Designing a minibinder against a CDI immunity protein

The target is a CDI immunity protein domain-containing protein from Bacillales, possibly a single domain of it: MLIDKQPVIQDFFSFLKSDLLDVLECLSNGEPWQDHMMGYELPEHSEENEFKEGIMIFINTSSYNEIIMKSTDFYDCLKEICVEFIGENPEQKDQVNLLIDKIKVVLNL

The starting binder has 71 residues: SNRELYVMRQIAKDIGEILKGYGDVTLKEIEVIPIDPEEADYLVFAYWITKDGKEKILQYNALSKEKELVL

A model of the two together, with the target as the first chain:
Amino acid sequence: MLIDKQPVIQDFFSFLKSDLLDVLECLSNGEPWQDHMMGYELPEHSEENEFKEGIMIFINTSSYNEIIMKSTDFYDCLKEICVEFIGENPEQKDQVNLLIDKIKVVLNL
Amino acid sequence: SNRELYVMRQIAKDIGEILKGYGDVTLKEIEVIPIDPEEADYLVFAYWITKDGKEKILQYNALSKEKELVL
């Protein structure tokens, strides 16, 4: 569960919600996404060998923080935020669920 | 492109490390102005708040690595 994760993970997914549909679209196409303060890289897009083992996330709050997440952990946290988003935006439920299904395939899960 | 994403992430990382040197601060916004993206030349403004609530602006050039506190 997201609440049990490291602060960098909690912050990343908390802030991600304001851009959720854009992020889901990028993920469903196997594309990286970033704004100026946070982002992620899929292993096939990383220039660094250590980041090829999972999904790199980063966020700037009071300092720059980055971590590599297992794809399963990333996907589980993403679903949790998507459930919260659907609760606040029920008209988006079908679109979000479609994108989540595509993302599962992209991440080989 | 992968190169552009790498440069943007390095800018974010550079800002985070510079602000760490100013102590307990709260980053509010990073503005990135492209000067010459093919040369990785970006003008960066970081807006942050000190522990006692004062607003600050850091100007940072991503190519030269020069920085200046402008507020």

The binder meets the site with its first helix and first strand. On the helix, L5 rests against target P32, while R9 lies across target M56 and F58 and forms salt bridges with E41, E48 and E66. Binder A12 and K13 lean on target Y64. On the strand, L27, I30 and V32 cover the target loop residues H36, M37 and N60.

Every structure and effect described here is a computed prediction, and none rests on a binding measurement. Each round alters the binder's parent sequence, meaning the best design so far.

Q: What does K13→L do in the first helix?

A: It is predicted to destabilize the complex, and is dropped. K13 lies against target Y64, whereas the leucine variant cannot be placed reliably. A long, flexible, positive side chain may suit this spot near target E66 better than a branched hydrocarbon.

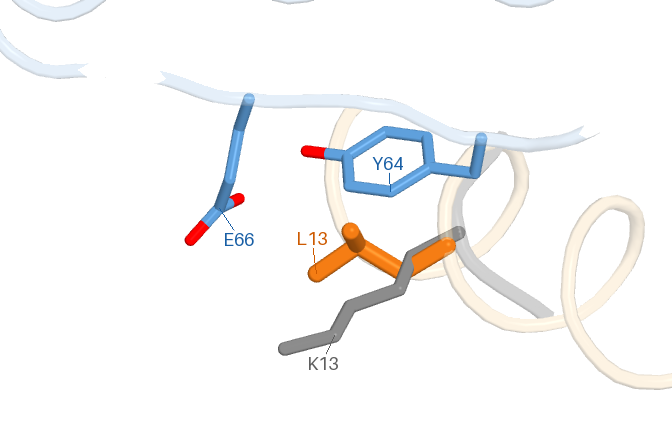
K13→L overlaid on the parent pose, with the old side chain in gray, the new one in orange and target Y64 and E66 in blue. Only one of the repeated predictions is pictured each time, with dashes for its possible hydrogen bonds; the text goes by what most predictions agree on, which may be fewer bonds.

Q: How does the same helix respond to L5→T + R9→W?

A: The pair is predicted to destabilize the complex, so the parent sequence stays. No dependable binding arrangement emerges. Threonine offers target P32 less nonpolar surface, and tryptophan cannot make arginine's salt bridges, so either change could be responsible.

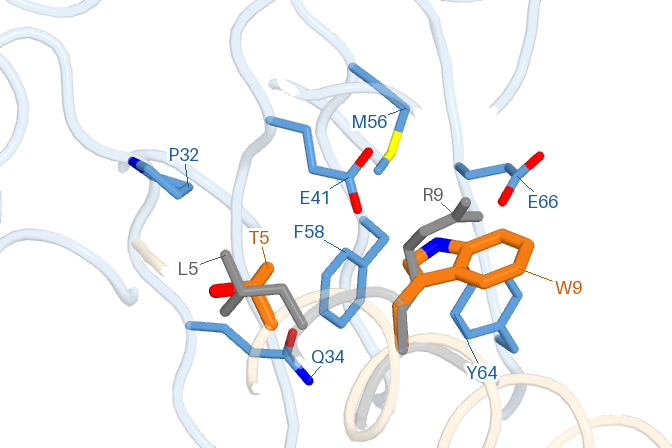
L5→T + R9→W overlaid on the parent pose, near target P32, E41, M56, F58 and E66.

Q: What about L5→F on its own?

A: This is predicted to stabilize the complex and enters the parent sequence. Leucine packs only against target P32. Phenylalanine also reaches Q34, Y40 and E41, with a backbone hydrogen bond to Q34. The broad ring seems to fill this patch well enough to outweigh losing binder Y6's contact with target E47 and binder R9's salt bridge to E41.

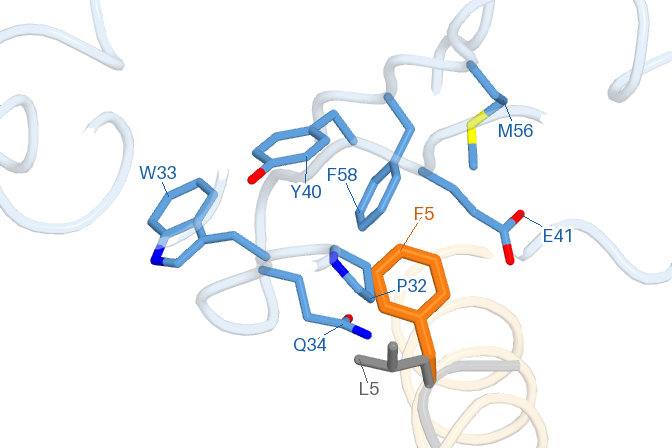
L5→F among target P32, Q34, Y40 and E41.

Q: What follows from another aromatic change, K13→Y?

A: It is predicted to destabilize the complex, and lysine stays. Both side chains pack against target Y64, and binder Y6 even gains hydrogen bonds to target E41 and the backbone of E47. The contacts do not explain the result, though tyrosine, like leucine earlier, removes a positive charge facing an acidic target.

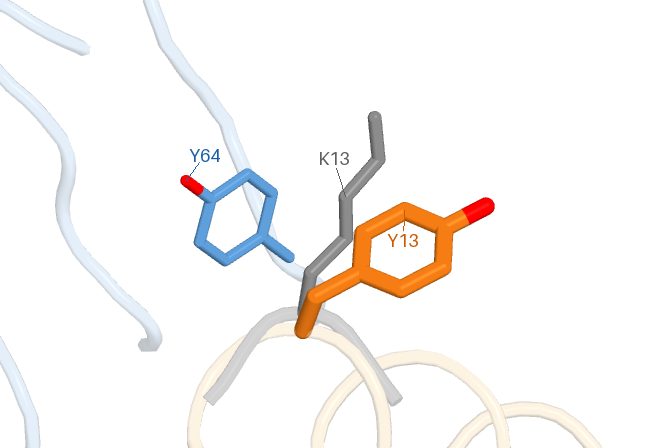
K13→Y beside target Y64.

Q: How does F5→N + R9→L + V32→T fare?

A: The set is predicted to destabilize the complex greatly and is discarded. The variant has no trustworthy placement. It gives up the F5 ring, R9's charge pairing with target E48 and E66, and some nonpolar surface against target H36, and these losses cannot be weighed separately.

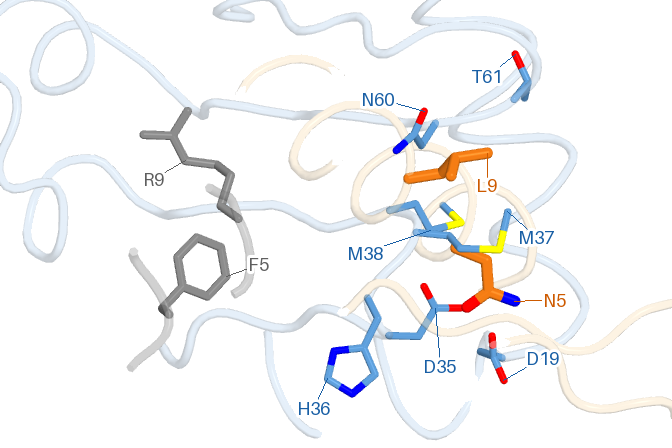
F5→N + R9→L overlaid on the parent pose, with target D35, H36, M37 and N60.

Q: What is the effect of L27→K + I49→L + L63→K?

A: These changes are predicted to destabilize the complex severely, and none is kept. In the parent sequence, L27 packs against target M37 and N60 and shares a backbone hydrogen bond with T61, while binder I49 and L63 make no lasting target contact. The variant's position is uncertain. A charge beside M37 could be costly, but this round does not isolate it.

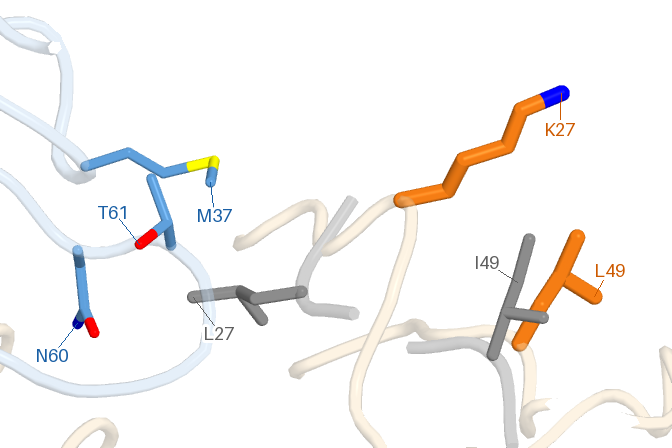
L27→K + I49→L overlaid on the parent pose, with target M37, N60 and T61.

Q: Where does E4→Y + I30→M + K56→R lead?

A: It is predicted to destabilize the complex strongly and is set aside. Of these binder residues, only I30 steadily touches the target, at H36 and M37. The variant finds no convincing fit, perhaps because flexible methionine supports the strand less well than isoleucine, although the other changes may contribute.

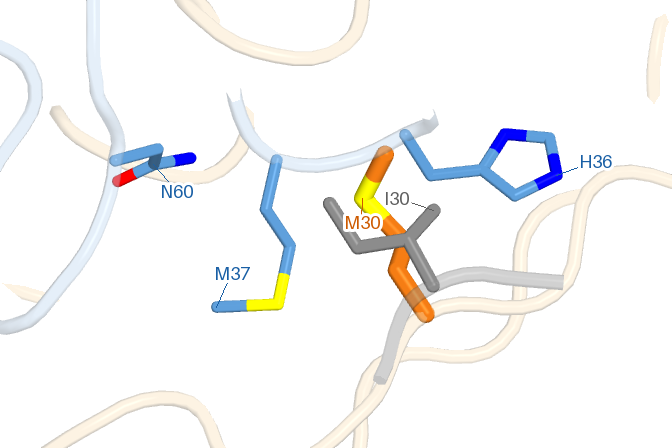
I30→M near target H36, M37 and N60.

Q: What happens with N2→S + E68→R?

A: Together they are predicted to stabilize the complex, and both are carried forward. Binder N2 grazes target H45 and E47, serine grazes only H45, and position 68 has no lasting contact in either form. Elsewhere, binder F5 gains packing against target M56 and binder R9 a hydrogen bond to target Y64, while binder A12 loses its packing there. A more positive binder may suit the acidic target, but neither change can take sole credit.

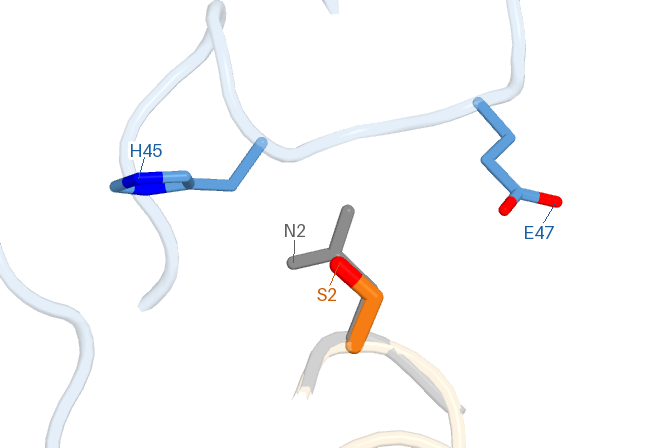
N2→S beside target H45 and E47.

Q: What does G16→M + E29→Y bring?

A: It is predicted to destabilize the complex sharply, leaving the parent sequence as it is. Binder G16 only brushes target N60 and Y64, as binder E29 does M37. With the larger residues, the binding geometry is unresolved. There may be too little room where the glycine faces the target.

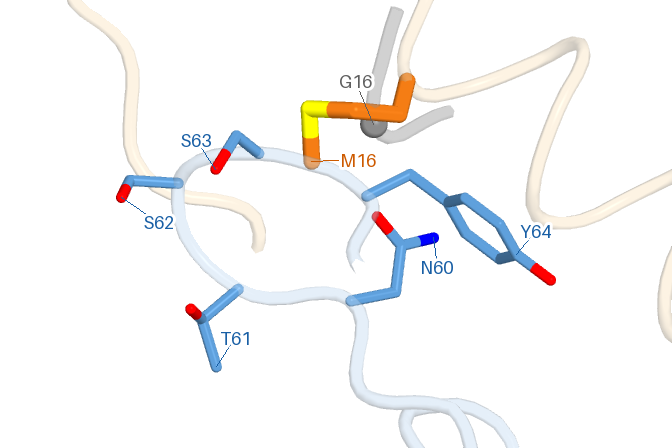
G16→M beside the target stretch from N60 to Y64.

Q: How does the complex take R9→M + K13→M + L27→F?

A: The combination is predicted to destabilize it greatly and is rejected. No reliable model of the contacts results. Methionine cannot reproduce R9's salt bridge to target E66 or its hydrogen bond to Y64. Losing the charge of binder K13 and adding bulk near target M37 and N60 may also matter.

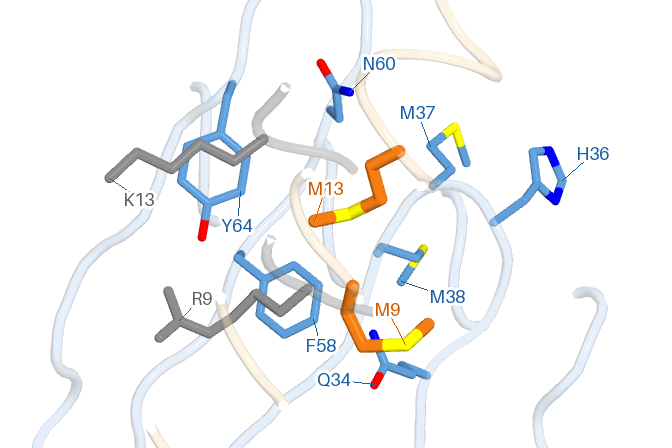
R9→M + K13→M with target Q34, H36, F58, N60 and Y64.

Q: What does I30→R do on the first strand?

A: It is predicted to destabilize the complex by a wide margin, so isoleucine remains. Arginine still touches target H36 but lets go of M37. Binder L27 also trades target M37 and N60 for H36, and binder F5 trades M56 for W33. A branched nonpolar residue here appears to help seat the strand on M37.

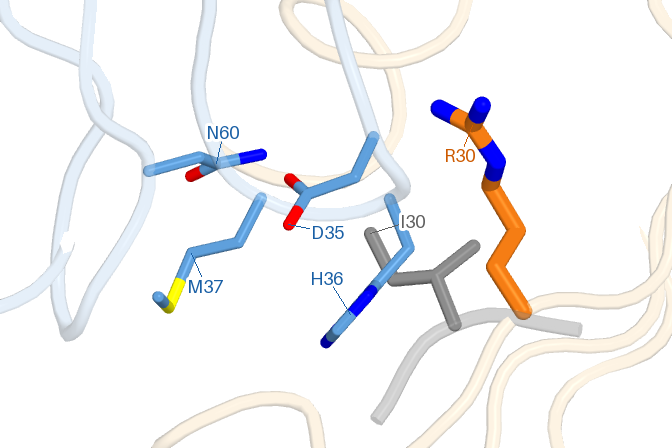
I30→R among target D35, H36, M37 and N60.

Q: What comes of F5→N + V32→P?

A: The pair is predicted to destabilize the complex heavily and is not retained. The binder cannot be positioned with confidence. Asparagine is probably too small and polar to replace the ring against target P32 and Y40. Proline, replacing the valine against target H36, lacks a backbone NH and may distort the strand.

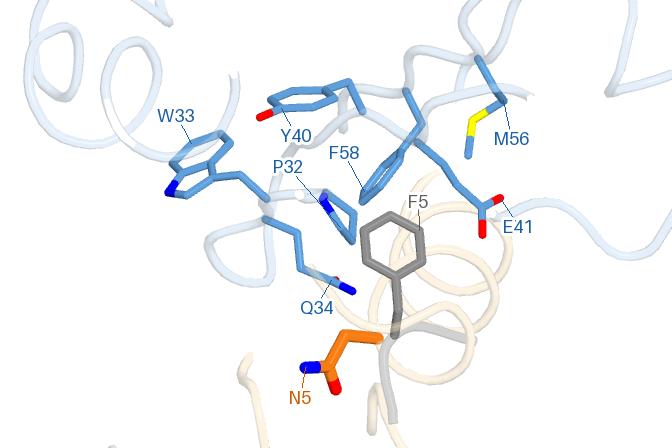
F5→N overlaid on the parent pose, among target P32, Q34, Y40 and E41.

Q: What does L63→K do by itself?

A: It is predicted to destabilize the complex strongly, and leucine stays. Neither residue in this binder loop steadily touches the target, so the contacts offer no explanation. Leucine may support the binder's own fold. The result also cautions against blaming L27→K for the earlier round that includes both changes.

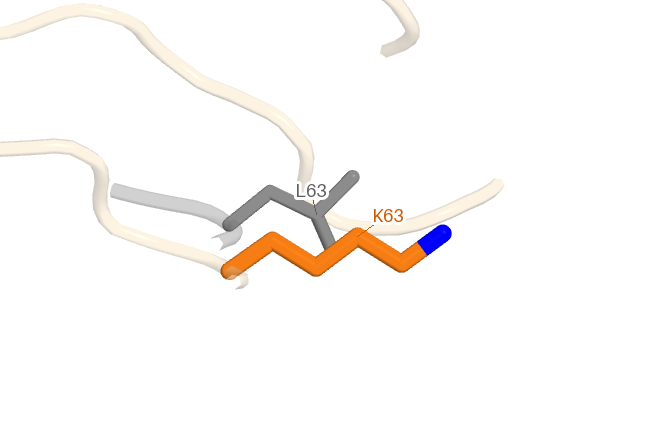
L63→K, with no target residue near enough to draw.

Q: How does V7→I + L27→I + E29→D turn out?

A: It is predicted to stabilize the complex, and all three changes join the parent sequence. I27 keeps leucine's packing against target M37 and N60, extends it to T61 and S62, and makes a backbone-to-backbone hydrogen bond with T61. Binder A12 regains target Y64, and binder K20 reaches target S63. Position 7 still has no steady contact, and position 29 still just skims M37. Isoleucine's preference for strands makes I27 a plausible cause, though it is not tested alone.

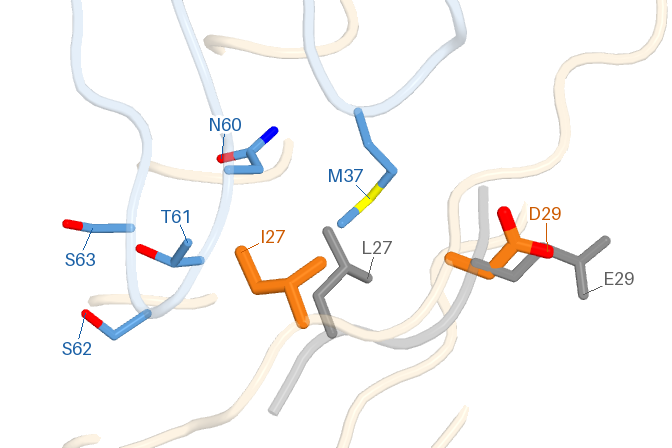
L27→I + E29→D near target M37, N60, T61, S62 and S63.

Q: What is the result of F5→K?

A: This change is predicted to destabilize the complex severely and is dropped. F5 covers target P32, Q34, Y40 and E41, whereas the lysine variant has no well-defined placement. Even with E41 nearby, ring packing seems to count for more here than positive charge.

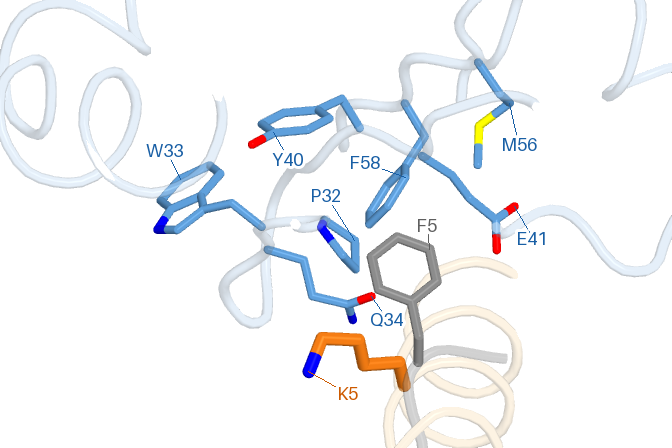
F5→K among target P32, Q34, Y40 and E41.

Q: How does R9→V affect the complex?

A: It is predicted to destabilize it greatly, so arginine is kept. The variant's contacts are too uncertain to read. Valine presumably lacks the reach to lie across target M56 and F58, and it has no polar group to pair with E48 and E66 or bond to Y64.

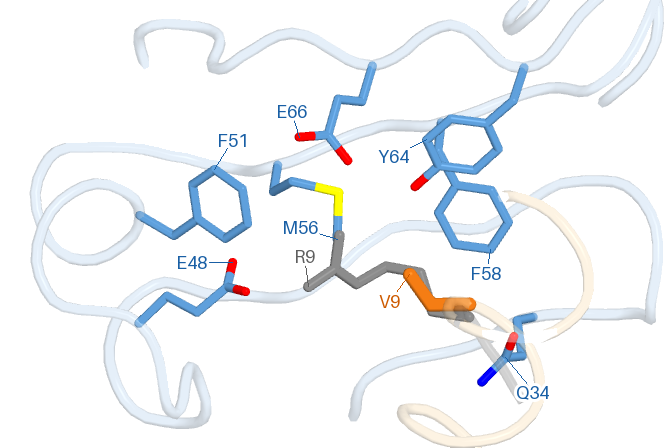
R9→V overlaid on the parent pose, near target E48, M56, F58, Y64 and E66.

Q: What happens with A12→T + I27→Y?

A: The pair is predicted to destabilize the complex sharply and is passed over. T12 keeps the backbone hydrogen bond to target N60 and the contact with Y64, and adds packing against N60. Y27 packs and hydrogen bonds with N60 but gives up target M37, T61 and S62. Binder S2 and F5 gain contacts, yet K20, I30 and V32 lose target S63, M37 and H36, respectively. Gains along the helix apparently cannot repay a loosened strand.

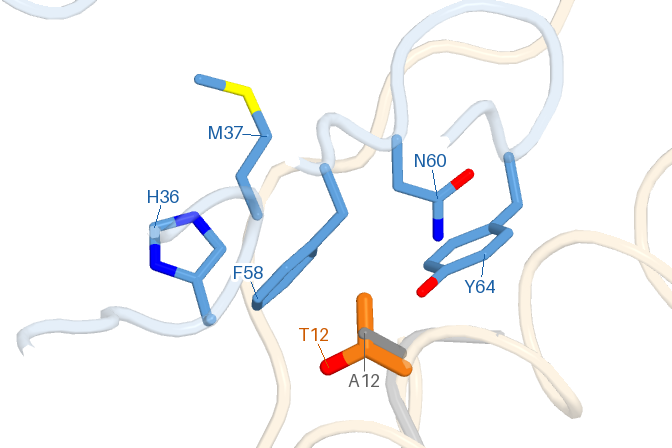
A12→T near target H36, M37, F58, N60 and Y64.

Q: What does A12→R + G16→A + K28→R do?

A: It is predicted to destabilize the complex strongly, and the parent sequence holds. Binder A12 sits against target N60 and Y64, binder G16 skims the same region, and binder K28 hardly reaches target M37. The variant yields no credible arrangement. Crowding at positions 12 and 16 is a reasonable guess, but the changes are not separated.

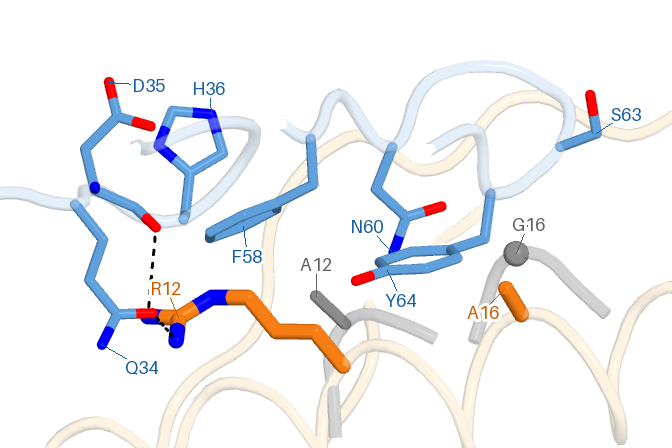
A12→R + G16→A near target H36, F58, N60, S63 and Y64.

The best design carries N2→S + L5→F + V7→I + L27→I + E29→D + E68→R. It is predicted to form a far more stable complex than the starting binder, with a confidently modelled interface.

Its sequence is: SSREFYIMRQIAKDIGEILKGYGDVTIKDIEVIPIDPEEADYLVFAYWITKDGKEKILQYNALSKEKRLVL

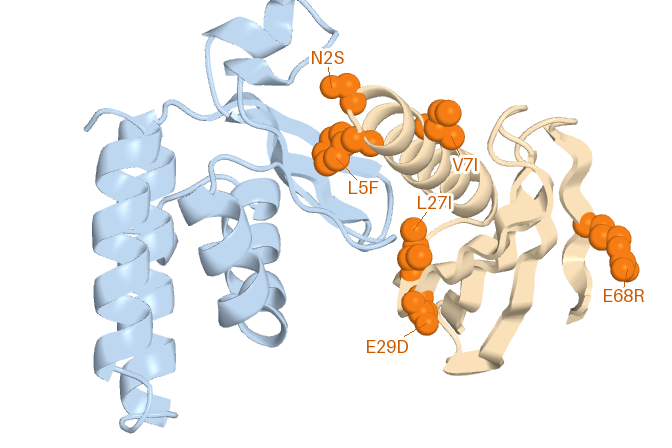
The whole final complex, with the target in pale blue, the binder in pale orange and side chains that differ from the start as orange spheres.

Against this target, the predictions favor a helix anchored by phenylalanine at position 5, spread over target P32, Q34, Y40 and E41, and arginine at position 9, which crosses target M56 and F58 and pairs with E48 and E66. Beside target Y64, they prefer lysine at binder position 13 to leucine or tyrosine. They also lean toward small residues at 12 and 16, though that evidence comes from combined changes.

On the strand, they favor branched nonpolar residues, I27, I30 and V32, covering target H36, M37 and N60, with the backbone of I27 bonded to target T61. They disfavor giving up either helix anchor, putting arginine at 30 and, less certainly, placing an aromatic ring at 27. Extra positive charge is no general remedy for this acidic surface: R68 belongs to a favorable pair, but lysine is predicted to be very costly at position 5, and also at position 63, which has no steady contact with the target.